Mutating a minibinder against a YCII-related domain protein

The binder covers a surface formed by a helical stretch, a neighbouring strand and a loop of its target, a YCII-related domain protein from Alphaproteobacteria. Aliphatic and aromatic side chains lie there among charged and polar ones.

Target sequence: MRFVCICRPVEGAGMEQFQPHLEAEVRYGWDNYKNGIFREIYFRQDVLGVVVMVEANSLEAARAAVEGFPLAKAGLVTFETIPVGPFTNWEMLFA

Starting binder, 65 residues: SLSEAERFYLFLIVFFVKKAKKSDDPEEKYFFTQFAIEFARAFMYSRGGTEEEVEEFVDIIRRLQ

Folding the sequences together gives this model.
Amino acid sequence: MRFVCICRPVEGAGMEQFQPHLEAEVRYGWDNYKNGIFREIYFRQDVLGVVVMVEANSLEAARAAVEGFPLAKAGLVTFETIPVGPFTNWEMLFA
Amino acid sequence: SLSEAERFYLFLIVFFVKKAKKSDDPEEKYFFTQFAIEFARAFMYSRGGTEEEVEEFVDIIRRLQ
């Protein structure tokens, strides 16, 4: 199953709070990108944050995956996790 | 002068360039290089860079690897 996971900073969290966690944050992101759980990782251009495309067997598993980020564990960011599927209406174009 | 966000973008560019240079894994180098590029775009657009100026800066970052 595929999930869109949208990260945003907690109110009042900024560079000073993020810096101690950055090495661990990037390591976690890379490890899960390498193992295929994080299918894609995008840096947001509107606010400081990421969008992570997650492959998981359930909503709870997808949430657990992104909430394992050090910044999330420290309460400095939150994730909104949205289940998604293919846009099946494209099949009407080929019928 | 630079905004707080722009200073953070510069810090992140350098951070990811260093991680990419330090890596012996081509896929990991590519991964970290792409993040450096995205922060470079954010920085350049914040500074009012034209698309050509942005791509020139991005090309410099690619060559640092």
């Amino acid at each position: 199953m595929r999930f869109v996971c949208i990260c945003r900073p907690v109110e009042g969290a900024g560079m000073e709070q993020f810096q101690p966690h950055l090495e661990a944050e990037v390591r976690y992101g890379w490890d899960n990108y390498k193992n295929g759980i994080f299918r894609e990782i995008y840096f947001r251009q509107d606010v400081l944050g990421v969008v992570v495309m997650v492959e998981a067997n359930s909503l709870e598993a997808a949430r657990a995956a992104v909430e394992g980020f050090p910044l999330a564990k420290a309460g400095l960011v939150t994730f909104e996790t949205i289940p998604v599927g293919p846009f099946t209406n494209w099949e009407m174009l080929f019928a | 002068s630079l905004s707080e966000a722009e200073r953070f973008y510069l810090f992140l560019i350098v951070f990811f360039v260093k991680k990419a240079k330090k890596s012996d894994d081509p896929e990991e180098k590519y991964f970290f290089t792409q993040f450096a590029i995205e922060f470079a775009r954010a920085f350049m657009y914040s500074r009012g860079g034209t698309e050509e100026e942005v791509e020139e800066f991005v090309d410099i970052i690619r060559r640092l690897q």

All structures and changes in binding described here are computed, and none is confirmed by measurement. The binder meets the target mainly through its first two helices. Every mutation is in the binder, and each candidate is made from and compared with the running best, initially the starting design.

1. Together, p.Phe8Tyr, p.Phe15Trp, p.Asp25Gln and p.Phe35Leu shift predicted binding unfavorably. The original phenylalanines rest on largely nonpolar target patches: Phe8 on Met15, Phe18 and Leu48, Phe15 on Leu22, Glu23 and Val26, and Phe35 on Ile41 and Phe43. Asp25 pairs with target Lys34. The candidate has no reliable pose, and no single mutation can be blamed.

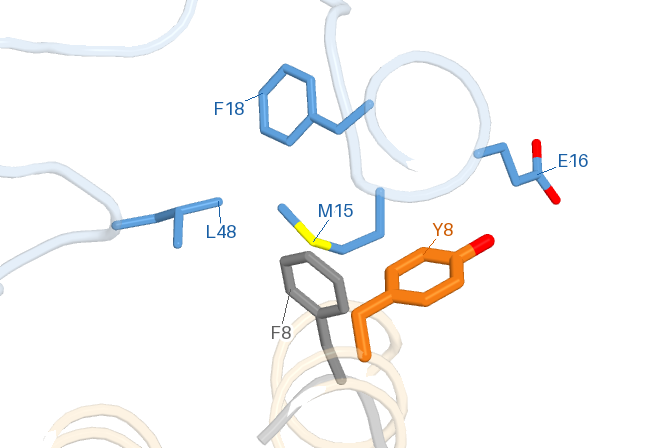
Mutation p.Phe8Tyr beside target Met15, Glu16, Phe18 and Leu48, with the old side chain gray, the new one orange and target residues blue. The close-ups each come from a single predicted structure, whose polar contacts are dashed; the description keeps to bonds found in a majority of the models.

2. The p.Ala5Asp mutant looks like a step backward in the prediction. Ala5, in the first helix, has no steady target contact, and the mutant cannot be placed with confidence, so contacts do not explain the result.

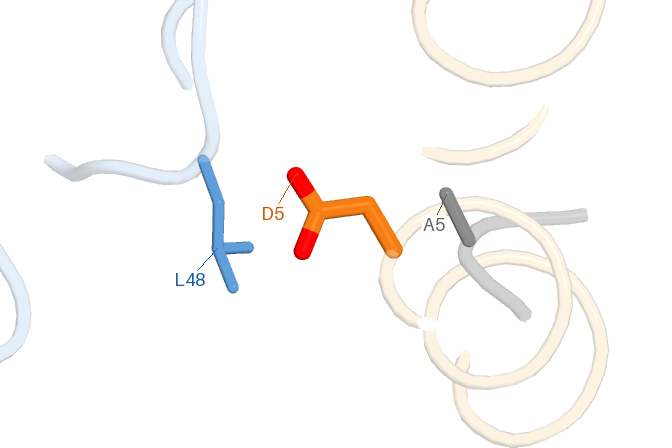
Mutation p.Ala5Asp near target Leu48.

3. Under p.Glu28Gln, p.Phe32Trp and p.Phe39Tyr, all in the second helix, predicted binding is worse. Glu28 forms a salt bridge with target Arg27 and a hydrogen bond to Trp30, while Phe32 and Phe39 touch target Val26 and Phe43, respectively. Lost charge or added bulk could be responsible, but the new pose is uncertain.

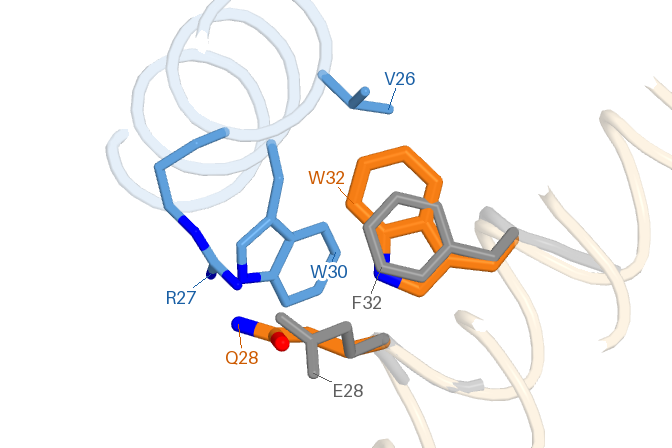
Mutations p.Phe32Trp and p.Glu28Gln, laid onto the earlier pose, with target Val26, Arg27 and Trp30.

4. With p.Glu55Gln in place, the target is predicted to be engaged about as well as by the running best. Neither side chain at this third-helix position makes steady target contact, which probably explains the indifference. The starting design is kept.

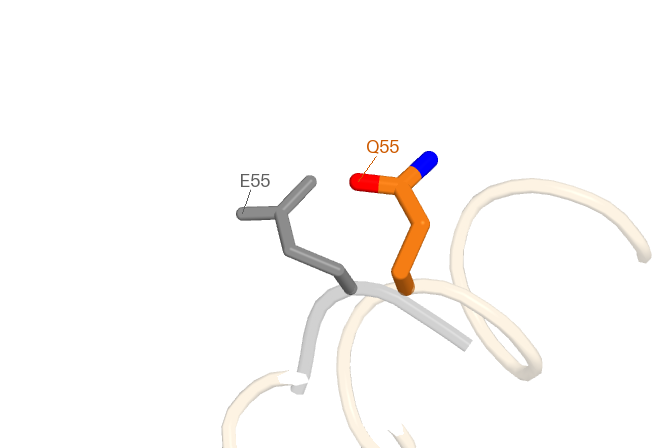
Mutation p.Glu55Gln, with no target residue close enough to draw.

5. Following p.Phe8Met, p.Glu38Gln and p.Phe39Asn, the binder is predicted to bind far more strongly and becomes the running best. Flexible Met8 keeps the phenylalanine's contacts with target Met15, Phe18 and Leu48, and Asn39 still touches target Phe43. Where Glu38 only grazes the target, Gln38 hydrogen-bonds to the Phe43 backbone. Elsewhere, binder Tyr9 gains packing and a hydrogen bond at the Leu48 backbone, and binder Arg41 reaches target Gln45, although the Asp25 salt bridge disappears. Better seating along the strand and loop may explain the gain, which belongs to the mutations jointly.

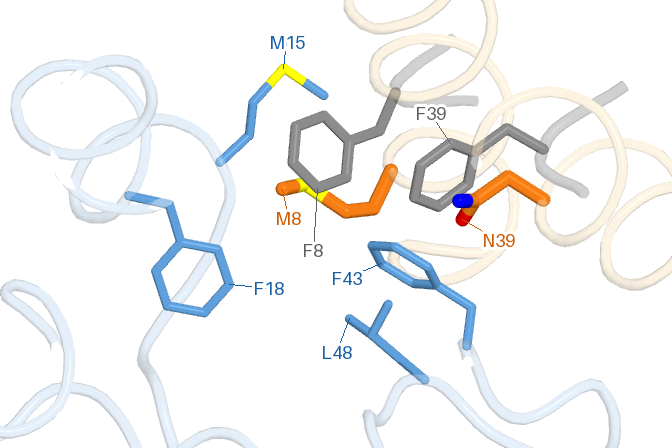
Mutations p.Phe8Met and p.Phe39Asn with target Met15, Phe18, Phe43 and Leu48.

6. Placed in the running best, p.Arg41Glu shifts predicted binding unfavorably. Glu41 replaces arginine's packing on target Gln45 with a hydrogen bond. However, binder Tyr9 loses its bond to Leu48, Glu27 its salt bridge to Lys34, and Tyr45 its packing on Gln45. These losses apparently outweigh the new bond.

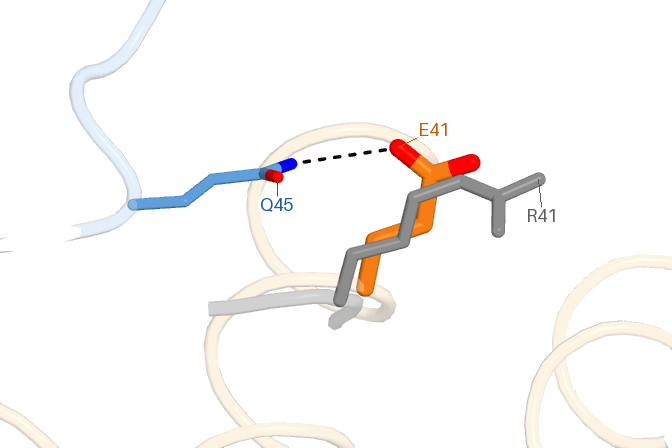
Mutation p.Arg41Glu beside target Gln45.

7. The candidate with p.Met8Glu, p.Glu27Tyr, p.Glu28Ile and p.Phe31Met looks like a large step backward in the model. Binder Glu27, Glu28 and Phe31 surround target Trp30, with Glu27 also pairing with Lys34 and Phe31 touching Tyr33 and Ile41. No dependable pose emerges. Altering this cluster and putting a charge at the nonpolar Met8 site are both plausible causes.

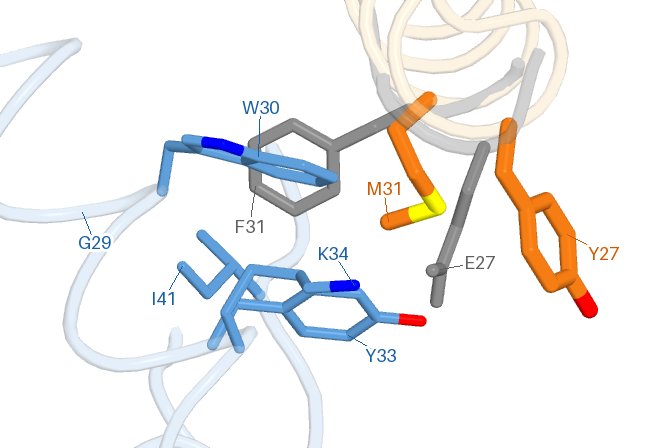
Mutations p.Phe31Met and p.Glu27Tyr, laid onto the earlier pose, with target Trp30, Tyr33, Lys34 and Ile41.

8. Under p.Leu12Lys, p.Phe35Leu and p.Asn39Ser, predicted binding is far worse. All the replaced residues lie against target Phe43. The candidate's placement is unresolved, but a charge and smaller side chains would plausibly cover that ring less well.

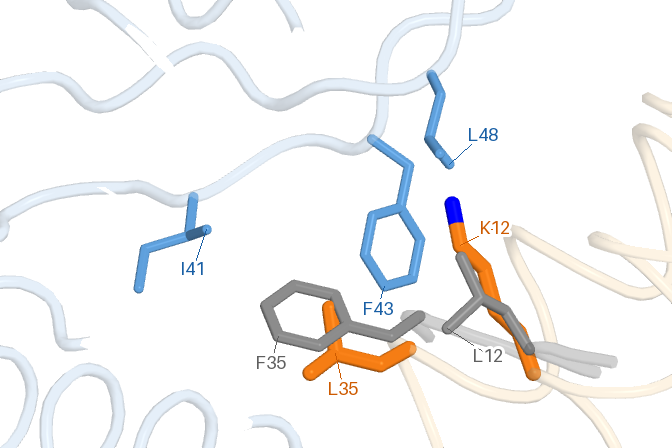
Mutations p.Phe35Leu and p.Leu12Lys with target Ile41, Phe43 and Leu48.

9. With p.Phe15His in place, the modelled binder engages the target far worse than the running best does. Phe15 lies along target Leu22, Glu23 and Val26, and the mutant finds no convincing pose. This lone change suggests that the patch needs a more hydrophobic ring than histidine's.

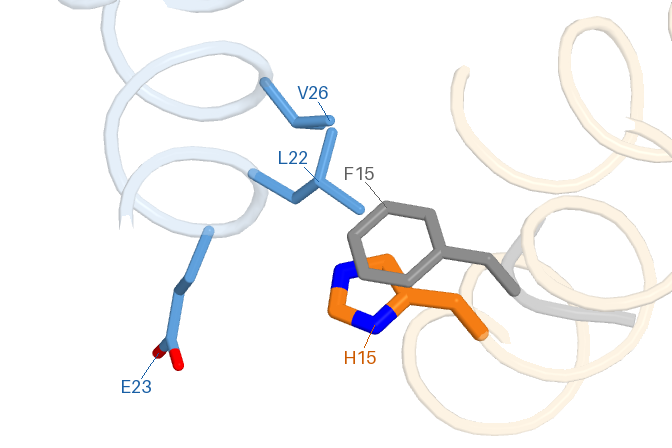
Mutation p.Phe15His against target Leu22, Glu23 and Val26.

10. Following p.Tyr9Ala, p.Phe16Gly, p.Glu27Arg and p.Arg41Gln, predicted binding is far weaker. The mutations remove the tyrosine that bonds to the target loop and the ring touching target Val26 and Phe43, reverse the charge facing Lys34, and shorten the side chain on Gln45. Any could contribute, and the pose is too uncertain to interpret.

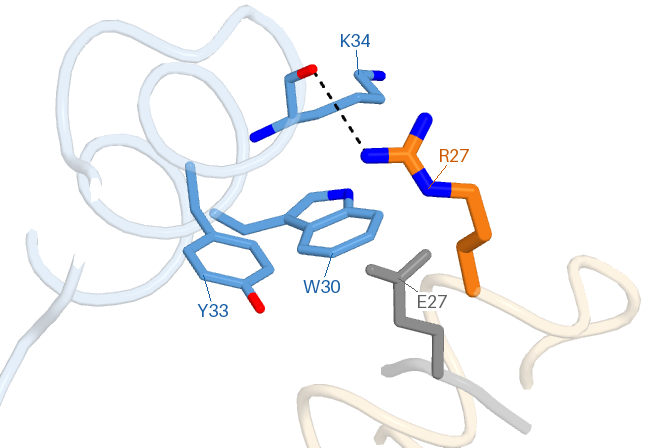
Mutation p.Glu27Arg near target Trp30, Tyr33 and Lys34.

11. Introducing p.Ala5Ile, p.Gln38Phe and p.Asn39Asp shifts predicted binding unfavorably. The binder adopts a different pose, in which Ile5 packs on target Phe43 and the loop from Gln45 to Leu48, which alanine only brushes. Positions 38 and 39 lose their hold on target Phe43, and the new packing seems not to compensate.

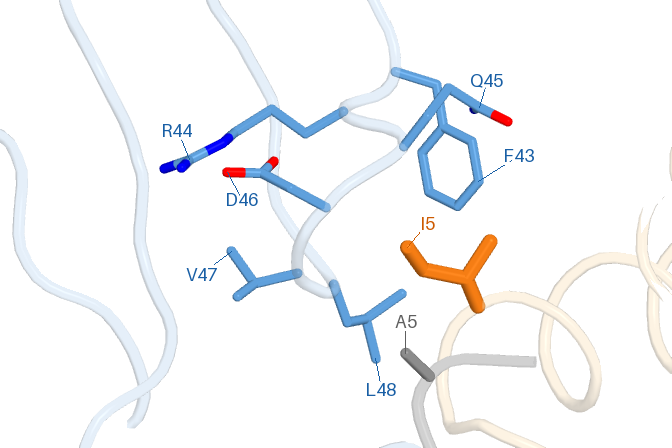
Mutation p.Ala5Ile with target Phe43 through Leu48.

12. The p.Lys19Leu mutant looks like an improvement in the prediction and becomes the running best. Lys19, in the first helix, forms a salt bridge with target Glu23, whereas leucine only skims Val26. Contacts alone do not explain the gain. Leucine may better suit the nonpolar surroundings, and it removes a positive charge that lies near target Arg27 in the starting design.

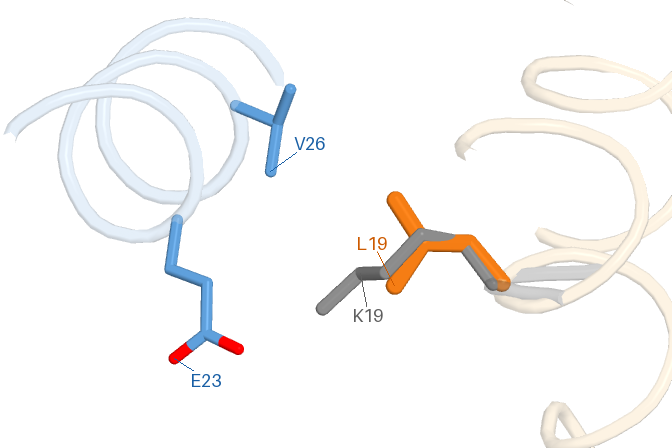
Mutation p.Lys19Leu beside target Glu23 and Val26.

13. Under p.Tyr9Asn, predicted binding is far worse. Tyrosine packs on target Leu48 and hydrogen-bonds to its backbone, while the shorter asparagine makes no steady contact. Binder Asn39, Arg41 and Ala42 also lose their packing on the target, suggesting that Tyr9 helps seat the second helix too.

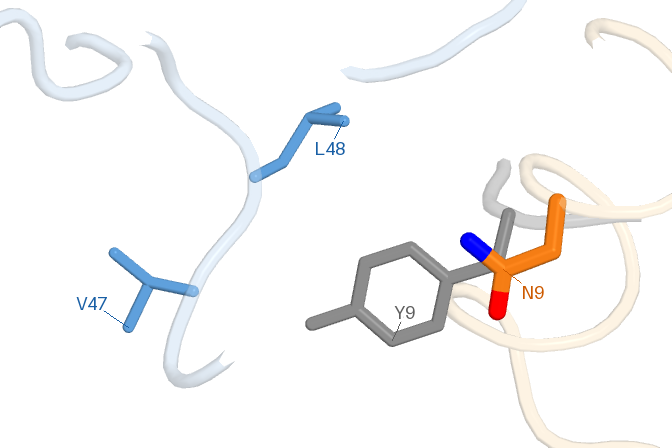
Mutation p.Tyr9Asn near target Val47 and Leu48.

14. With p.Tyr45Arg in place, predicted engagement is far worse than for the running best. The binder's tyrosine rests on target Gln45, which arginine hardly reaches, and binder Tyr9 loses its bond to Leu48. In this background, the ring appears to steady the contact with the loop.

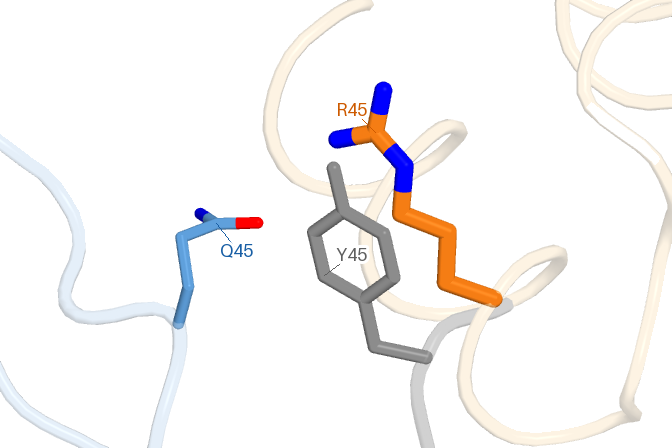
Mutation p.Tyr45Arg beside target Gln45.

15. Following p.Gln38Met, the binder is expected to bind far more weakly. Methionine packs on target Phe43 but cannot replace glutamine's hydrogen bond to that backbone. Binder Leu19 gains contact with target Glu23, yet Met8 leaves Phe18 and Tyr9 leaves Leu48. The polar bond probably helps position the whole interface.

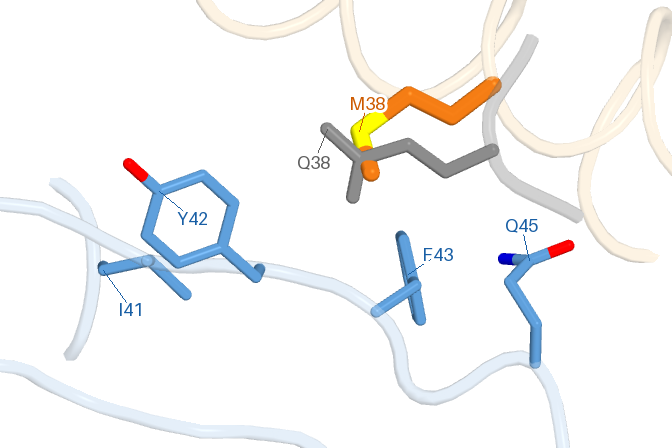
Mutation p.Gln38Met with target Ile41, Tyr42, Phe43 and Gln45.

16. In the running best, p.Ala42Glu causes a large unfavorable shift in predicted binding. Ala42 sits against target Gln45, and the mutant has no trustworthy pose. A longer, charged side chain may not fit so near the loop.

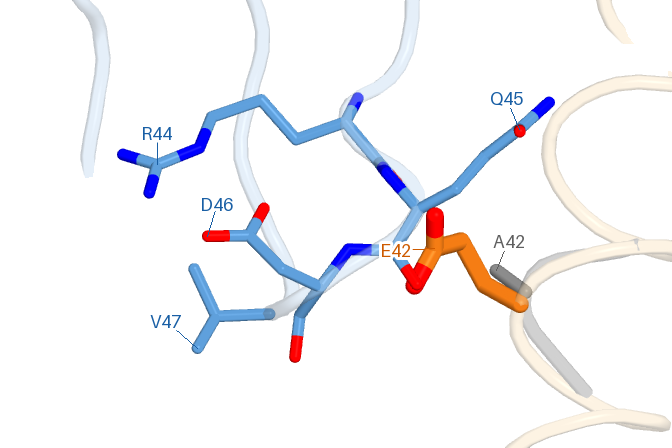
Mutation p.Ala42Glu, laid onto the earlier pose, with target Arg44, Gln45, Asp46 and Val47.

17. The candidate with p.Ala5Asp, p.Ile37Tyr, p.Arg41Gln and p.Tyr45Arg looks like an improvement in the model and becomes the running best. Asp5 packs on target Leu48 and hydrogen-bonds to its backbone, where alanine makes only slight contact. Arg45 trades tyrosine's packing on target Gln45 for a hydrogen bond, and binder Gln38 and Ala42 gain backbone hydrogen bonds to that residue. Gln41 touches it less than arginine does, and position 37 stays without steady contact. Both p.Ala5Asp and p.Tyr45Arg fare worse alone in earlier backgrounds, so their effects appear to depend on context, and no single mutation earns the credit.

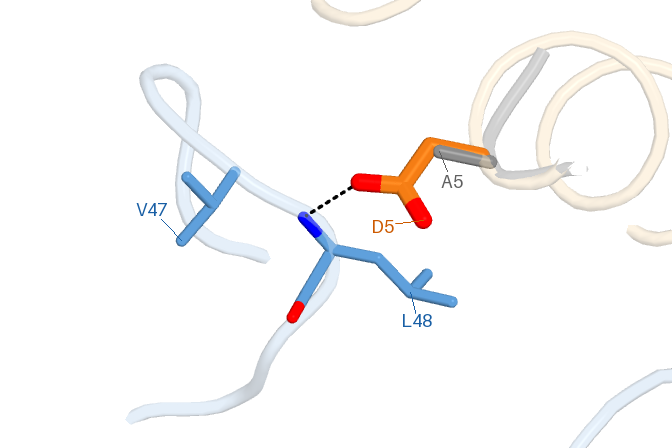
Mutation p.Ala5Asp beside target Val47 and Leu48.

18. Under p.Arg7Tyr, p.Phe35Ile and p.Gln38Glu, predicted binding is far worse. Position 7 still only grazes target Met15, and Glu38 keeps glutamine's hydrogen bonds. Ile35 retains target Phe43 but loses Ile41, and binder Phe16 loses Phe43. Thinner packing is a plausible cause, though the new charge may also matter.

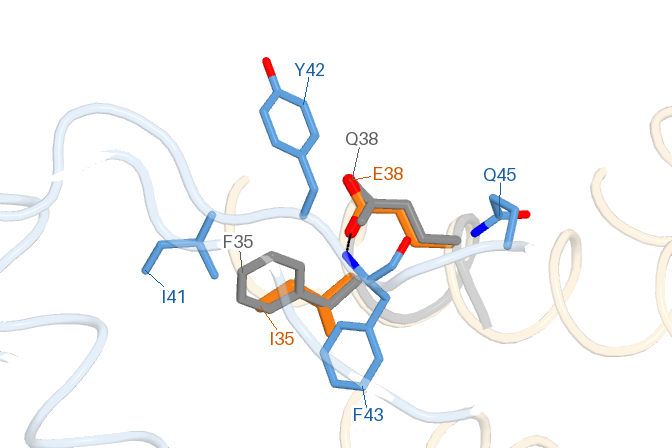
Mutations p.Gln38Glu and p.Phe35Ile with target Ile41, Tyr42, Phe43 and Gln45.

The best design overall is candidate 17, which also carries the mutations of candidates 5 and 12. It is predicted to bind far better than the starting design, with a confidently modelled interface.

Final binder: SLSEDERMYLFLIVFFVKLAKKSDDPEEKYFFTQFAYQNAQAFMRSRGGTEEEVEEFVDIIRRLQ

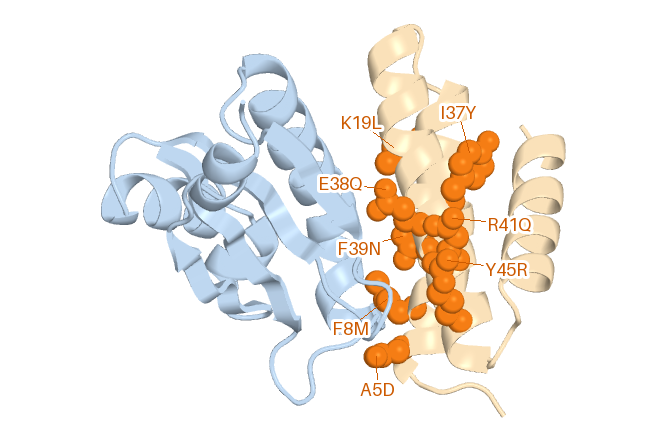
The final complex, with the target pale blue, the binder pale orange and side chains that differ from the start as orange spheres.

The predictions favor a hydrophobic centre with polar anchors at its edges. Binder Met8, Phe11, Phe15, Leu19 and Phe32 cover the target's helical surface from Met15 to Val26, while Leu12, Phe16, Phe31 and Phe35 cover Ile41 and Phe43. Acidic Glu27 and Glu28 flank target Trp30 and pair with Lys34 and Arg27. Along the strand and loop, the predictions favor tyrosine at binder position 9 and glutamine at 38 to bond with the target backbone, and a small alanine at 42. Asp5 and Arg45 add hydrogen bonds, but are supported only alongside Tyr37 and Gln41.

The predictions disfavor histidine at binder position 15, a short side chain at 9, a nonpolar one at 38, and glutamate at 41 or 42. Replacing Phe35 also seems best avoided, although it is only tested together with other mutations.